Shaping a Minibinder for a Pentapeptide Repeat Protein

A glycine sits in the middle of this binding site, and with no side chain it leaves the target's backbone open to a partner. The target is a pentapeptide repeat-containing protein from Cyanobacteriota, and its partner is a helical minibinder of 72 residues. No experiment stands behind these structures or binding outcomes; all are computed predictions.

Target sequence: MTRNKRNRWLAIALVSTPLLIATPAQAENPDHVLQLLSTGACARCDLQGADLQGAHLIGADLRGANLQSANLQSANLEGADLEGANLTSANLTDAYATNASFIKANLTNANLTNATVFHAQTTGATLRGINLAGAETAGSNLSVGGD

Starting binder: DEDYEGLTPEEKFIRYLERMLIVLEEELEEIEEENPDASPEELEEMKQEIIEFIAKTIRVRYKKTLEEMAAQ

Co-folded model of the target and the binder:
């Protein structure tokens, strides 16, 4: 109940640039993107820079995947397992990550502007530089500064 | 904090399954909430679709878990 008062650290994130200018599309591994989209499983895959905007990834197995700078804008990651994934600089704007596991994930400089992240597991995640402007984070352990 | 890295593939699958059952329950509730005027038959069709999708997703993860167990 009073846990929502800890979300005031989100105001600190509001002073950062709300959106990085999208870099040109980086080369992606199209076989791994196809595997993820067709099977829902791409653990430890190389998905760096992948265009996954709007992807339907409910419950997807992405453990240890490299999603650095991937575009996950508006993706549905509900219940997805991102344990140990590299999400540095990933675009998660407007994403749905309720009940997702980010245990030990690297979210350095990830953009979660307006994302829905209820009850996500974030134990051991790296949150440096994360942008949570407008994000809904109830029940998630998304805190800055020693919660 | 918890020793997640010490979990076996089977134990990680159980935790995944627990999360996915919560996801299923919440999706079923959302169907009810977002479709107050739907007939009971329409609601059942929507629920069956999400049940089948989530079950298929869990089976994919289960097959991967069996491969991880066999590799040990």
């Amino acid at each position: 109940m009073t846990r929502n008062k800890r979300n005031r650290w989100l105001a600190i994130a509001l002073v950062s640039t709300p959106l990085l200018i999208a870099t040109p599309a980086q080369a992606e591994n199209p076989d791994h993107v196809l595997q993820l989209l067709s099977t829902g499983a791409c653990a430890r895959c190389d998905l760096q820079g992948a265009d996954l905007q709007g992807a339907h990834l409910i419950g997807a197995d992405l453990r240890g995947a490299n999603l650095q700078s991937a575009n996950l804008q508006s993706a549905n990651l509900e219940g997805a397992d991102l344990e140990g994934a590299n999400l540095t600089s990933a675009n998660l704007t407007d994403a749905y990550a309720t009940n997702a596991s980010f245990i030990k994930a690297n979210l350095t400089n990830a953009n979660l502007t307006n994302a829905t992240v209820f009850h996500a597991q974030t134990t051991g995640a790296t949150l440096r530089g994360i942008n949570l402007a407008g994000a809904e984070t109830a029940g998630s352990n998304l805190s800055v500064g020693g919660d | 904090d918890e020793d997640y890295e010490g979990l076996t593939p089977e134990e990680k699958f159980i935790r995944y399954l627990e999360r996915m059952l919560i996801v299923l329950e919440e999706e079923l509730e959302e169907i009810e909430e977002e479709n107050p005027d739907a007939s009971p038959e329409e609601l059942e069709e929507m629920k069956q679709e999400i049940i089948e999708f989530i079950a298929k997703t869990i089976r994919v993860r289960y097959k991967k878990t069996l491969e991880e167990m066999a590799a040990q």

That glycine is target G59, and binder Y16, M20 and T57 gather around it. Nearby, the target offers another glycine, G79, the acidic D61, E78, D81 and E83, and the basic R63. Each mutant is made from, and compared with, the best design so far, called the template.

We begin with D1Y, R19S and E27R, which make the predicted interaction much weaker. In the template, loop residue D1 grazes target T123, while on helix 1, R19 hydrogen bonds to the backbone of target G79 and N99, and E27 lies near target E78. The mutant has no reliable pose. Serine is probably too short to replace arginine, but the three effects cannot be separated.

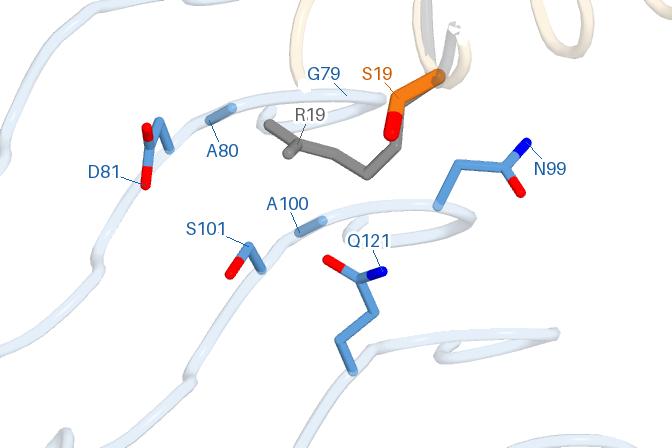
R19S near target G79 and N99, with the old side chain gray, the new one orange and target residues blue. Only one of the repeated predictions is pictured each time, with dashes for its possible hydrogen bonds; the text goes by what most predictions agree on, which may be fewer bonds.

The modelled grip of the Y16F, E68A mutant loosens greatly, leaving its placement uncertain. Phenylalanine lacks the hydroxyl that lets Y16, on helix 1, bond to the backbone of target G59. Alanine cannot keep the salt bridge from E68, on helix 2, to target R63. Either loss could matter.

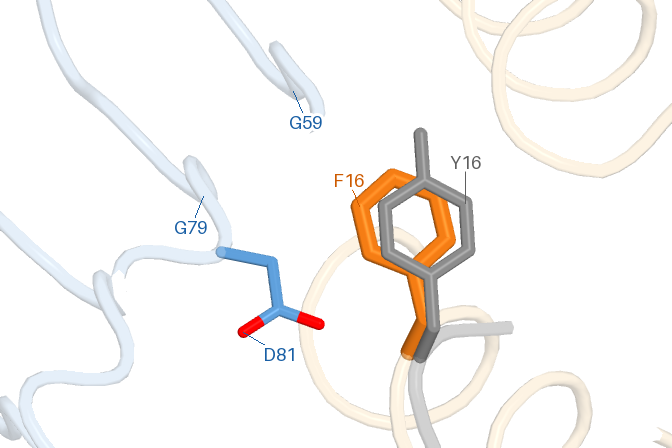
Y16F beside target G59, G79 and D81.

With Y16A, E27F and R61K introduced, predicted affinity falls steeply, and no dependable complex emerges. The Y16 ring over target G59 is gone, and a hydrophobic ring replaces the acid near target E78. On helix 2, lysine keeps the charge of R61 but may miss its salt bridge to target D81.

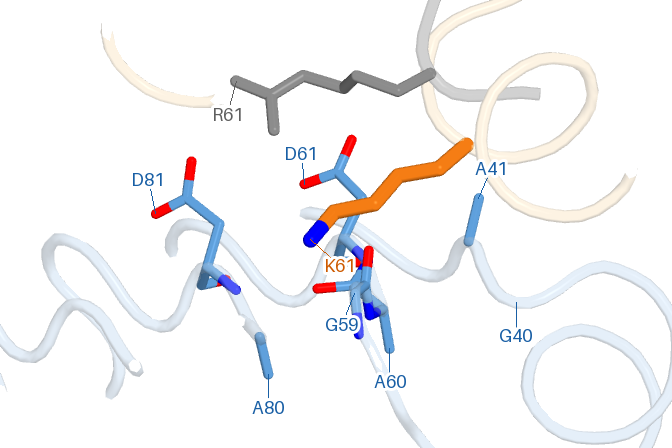
R61K with target D61 and D81 nearby.

Together, R19V and V23Q push computed binding far downward. Valine cannot supply the side-chain hydrogen bonds of R19, and glutamine puts a longer, polar group where V23 rests against target E78 and N99. Without a trustworthy pose, both explanations remain inferences.

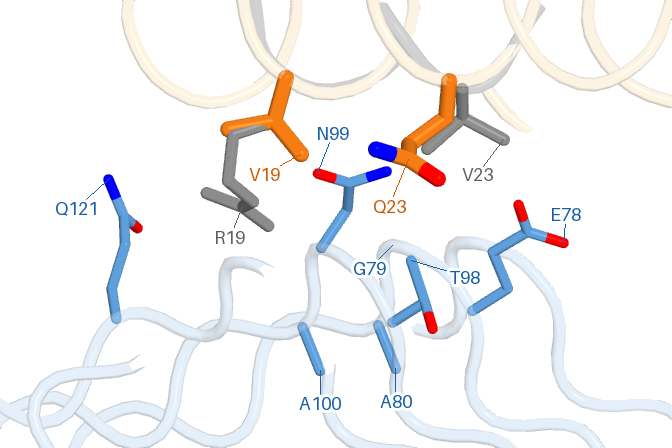
R19V and V23Q opposite target E78, G79 and N99.

Once E27H is made, the binder is predicted to hold the target far more tightly. Binder E27 places a negative charge beside target E78, whereas histidine hydrogen bonds to that glutamate and packs against both it and target W9. Repulsion seems to give way to attraction. This mutant becomes the template.

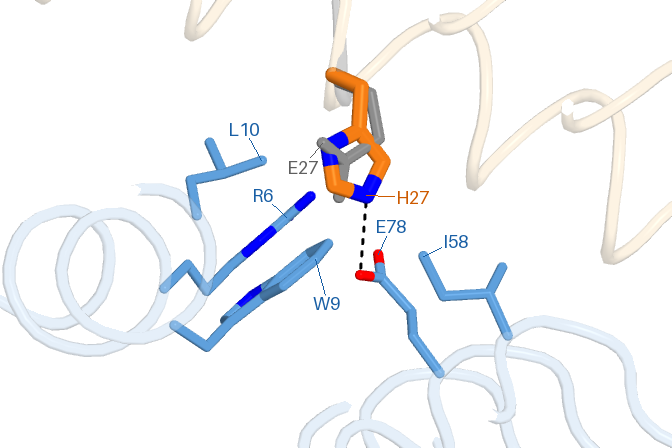
E27H among target W9, I58 and E78.

Relative to this template, Y16T, T57F and R61Q make the expected interaction much weaker, with no convincing pose. Two side chains that cover target G59 change size, and neutral glutamine cannot preserve the salt bridge from binder R61 to target D81. Any of these may contribute.

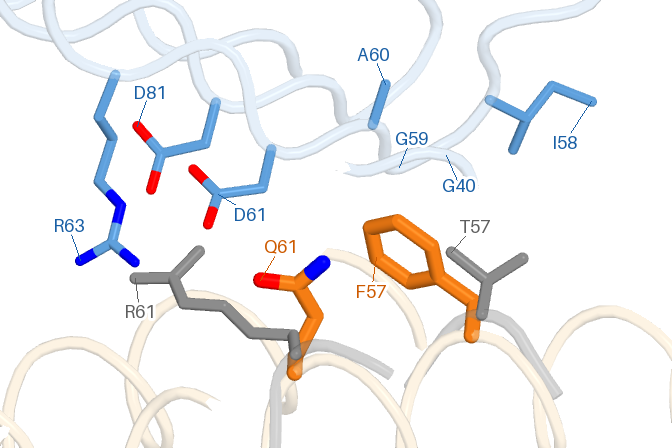
R61Q and T57F near target G59, R63 and D81.

The predicted grip of the V23H mutant loosens sharply. Valine on helix 1 fits against target E78 and N99, while the histidine version cannot be placed with confidence. Since this substitution stands alone, it suggests that the spot suits a compact, nonpolar side chain, consistent with the earlier mutant containing V23Q.

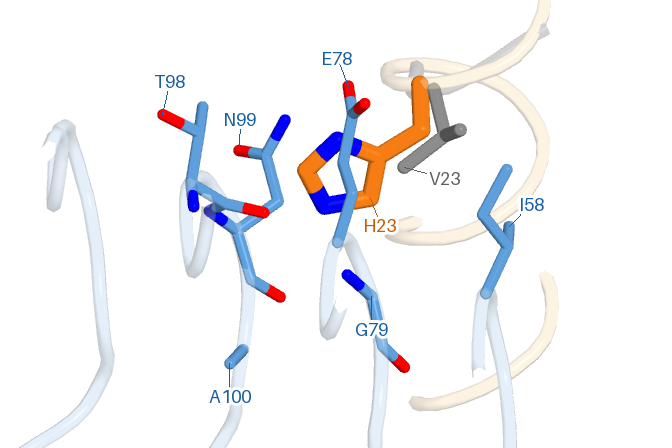
V23H beside target E78 and N99.

With M20L, E26N and I50V introduced, computed affinity rises. Leucine keeps methionine's packing on target G59 and G79. Binder N26 gives up a hydrogen bond to target N99, which it now only brushes, but sheds a negative charge near target E78. On helix 2, V50 meets target W9, where isoleucine has no steady contact. Binder R19 also gains a hydrogen bond to target Q121, and binder E34 reaches target K5. Credit cannot be divided, and all three substitutions enter the template.

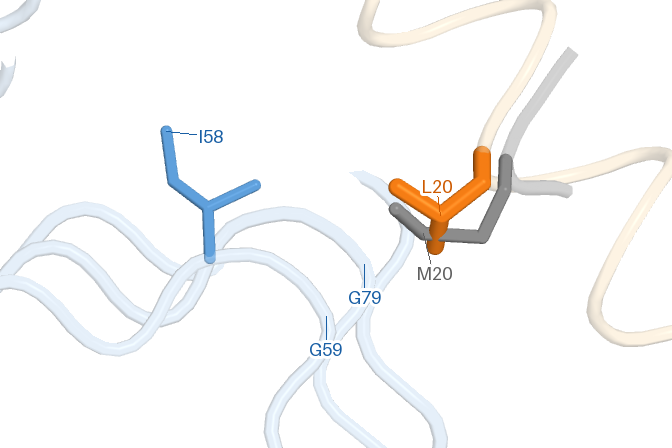
M20L against target I58, G59 and G79.

D1N pushes predicted binding far downward and leaves no reliable pose. The substitution removes a negative charge at the binder's N-terminus, but D1 hardly touches target T123, so the contacts do not explain the result.

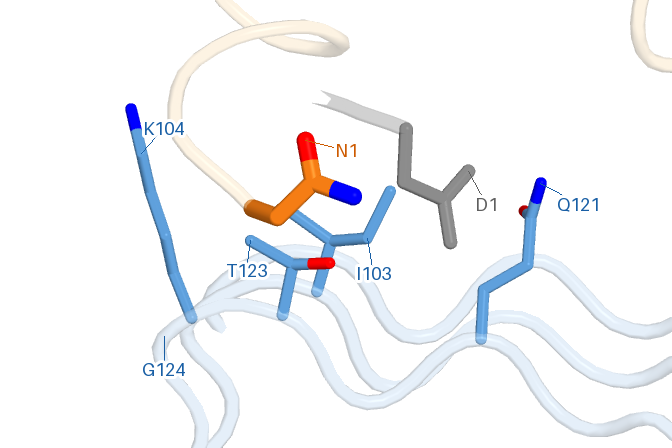
D1N near target K104 and T123.

Once N26D and E33D are made on helix 1, the modelled binder holds on far more loosely. Its light touch on target N99 and the salt bridge from E33 to target K5 both vanish. The binder shifts, pulling its Y4 off target E83 and I103 and bringing its E30 near target E78. The restored charge at position 26 or the shorter reach at 33 could be responsible.

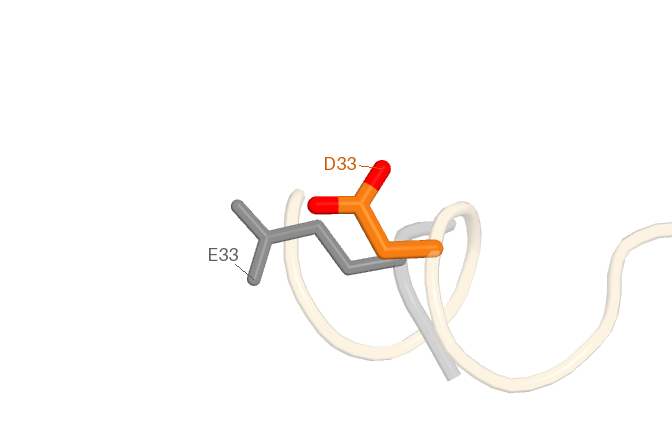
E33D, with no target residue close enough to be drawn.

Relative to the template, K12E makes the predicted interaction much weaker. K12, on helix 1, forms a salt bridge with target E83, whereas glutamate merely skims target R63. The pose shifts again, separating binder Y4 from target E83 and binder E5 from target K104. The lysine's charge pair probably helps hold this end in place.

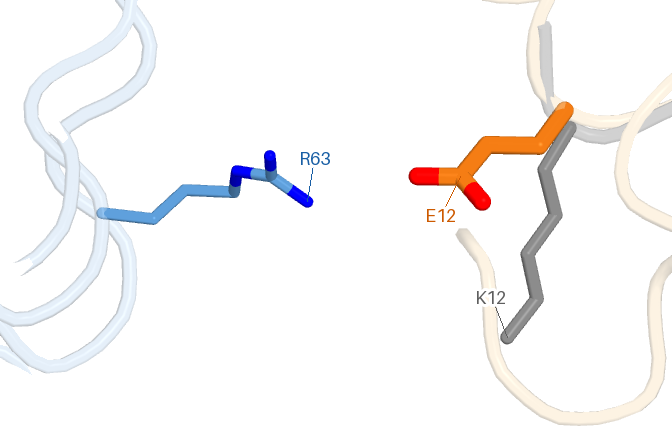
K12E shown with target R63.

The computed grip of the E34Y, T57L, K64I mutant loosens greatly. In the template, E34 on helix 1 leans on target M1 and K5, while on helix 2, T57 covers target G59 and K64 lightly touches the patch around target D61. More hydrophobic replacements may suit these largely polar surroundings poorly, but there is no credible pose to check.

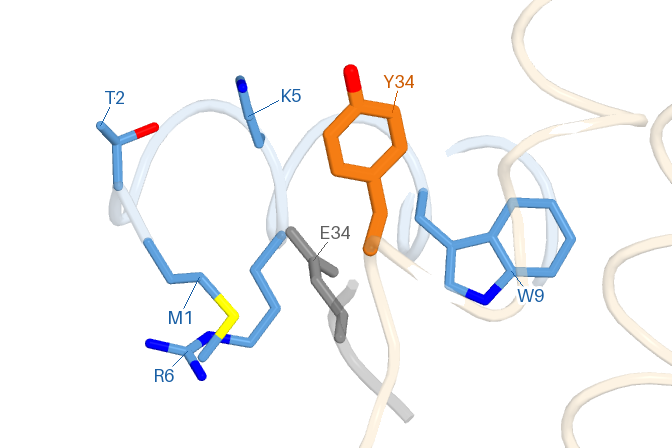
E34Y near target M1, K5 and W9.

With E5D and T57R introduced, predicted affinity rises. In the binder's loop, the shorter D5 keeps the salt bridge to target K104 but loses the packing there. R57 still covers target G59 and adds hydrogen bonds to the backbone of target H56 and I58, while binder E34 stops packing against target K5. The new bonds are a plausible cause, though neither substitution is tested alone. Both pass into the template.

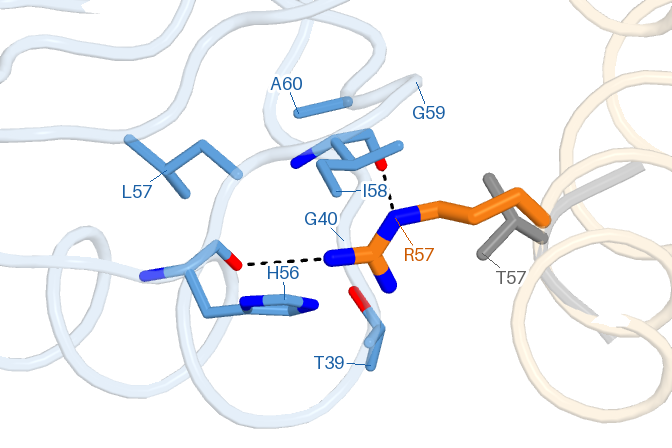
T57R beside target H56, I58 and G59.

R19N and L20S push expected binding far downward, and the complex becomes uncertain. In this template, R19 bonds to the backbone of target G79, A80 and N99, and L20 covers target G59 and G79. Both replacements are shorter and probably fail to span the gap.

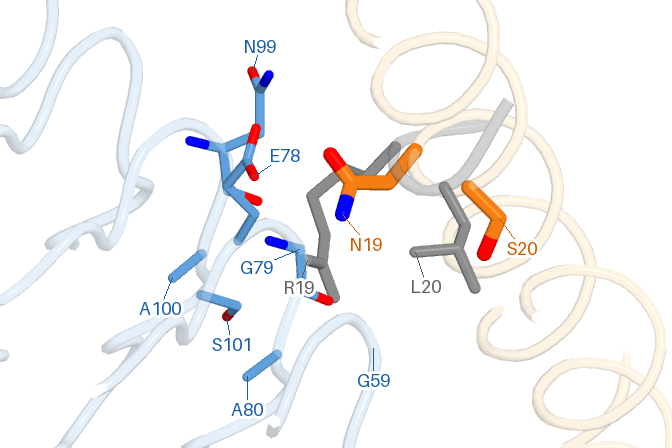
R19N and L20S facing target G59, G79, A80 and N99.

Once R19Y is made, the binder is predicted to bind more loosely. Tyrosine packs against target N99 and Q121 and has a backbone hydrogen bond with N99, but the bonds to target G79 and A80 disappear, and binder F53 leaves target I58. New contacts may soften the loss: binder R15 bonds to target Q121, and binder H27 and E30 engage target R8.

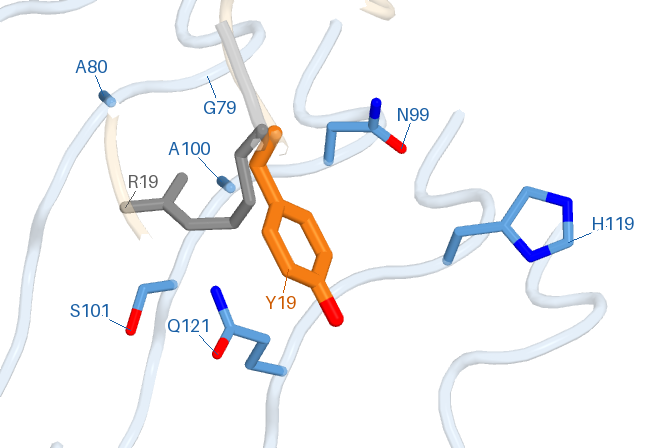
R19Y among target G79, A80, N99 and Q121.

Relative to the template, L20F, I22M and R61F make the modelled interaction much weaker, with no dependable pose. A ring at position 20 may crowd target G59 and G79, and one at 61 cannot form a salt bridge with target D81. Binder I22 only grazes target N99, so its part is unclear.

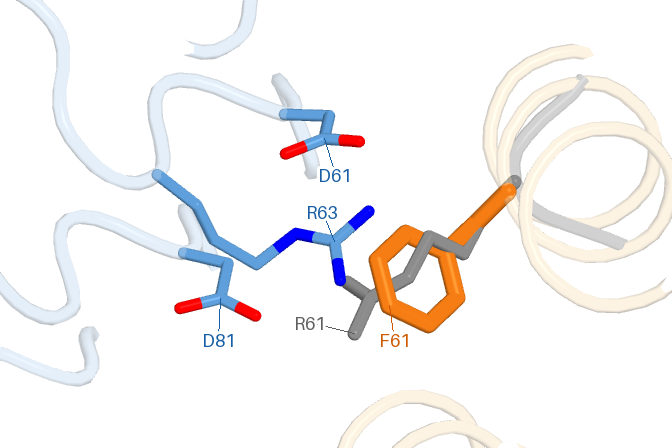
R61F beside target D61, R63 and D81.

The predicted grip of the R19M mutant loosens sharply. Methionine rests on target N99 but makes none of arginine's hydrogen bonds, and binder Y4 loses its bond to target E83 and its packing on target I103. A long side chain is apparently not enough: every replacement tried here lacks the guanidinium group, which can donate to several backbone carbonyls at once.

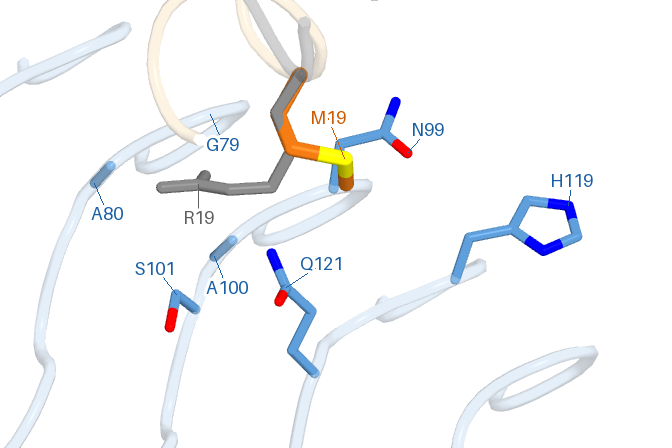
R19M near target G79, A80 and N99.

The best design carries E5D, M20L, E26N, E27H, I50V and T57R. Its interface is modelled with confidence, and it is predicted to bind far better than the starting binder.

Final binder: DEDYDGLTPEEKFIRYLERLLIVLENHLEEIEEENPDASPEELEEMKQEVIEFIAKRIRVRYKKTLEEMAAQ

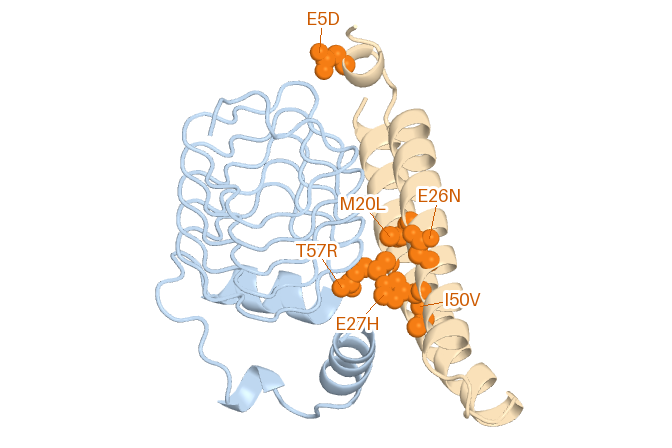
The final complex, with the target pale blue, the binder pale orange and side chains that differ from the start as orange spheres.

The predictions favor a binder that offers hydrogen bonds to the target's exposed backbone. Arginine at binder position 19 has the strongest support, with Y16 and R57 playing a similar part around target G59. Nonpolar side chains of modest size, L20 and V23, lie close against the surface, and F53 covers target H56 and I58. Beside target E78, histidine at position 27 is much preferred to glutamate, and a neutral residue at 26 may help.

Around this center, the predictions favor matched charges: binder K12 with target E83, binder D5 with target K104, binder R61 with target D81, and binder E68 with target R63, although only the first pair is probed alone. Binder Y4 adds contacts with target E83 and I103, and binder D1 is worth keeping, for reasons the contacts leave open. The changes to avoid are placing acids opposite the target's acids, enlarging V23, and trading the hydrogen bonds of R19 for packing.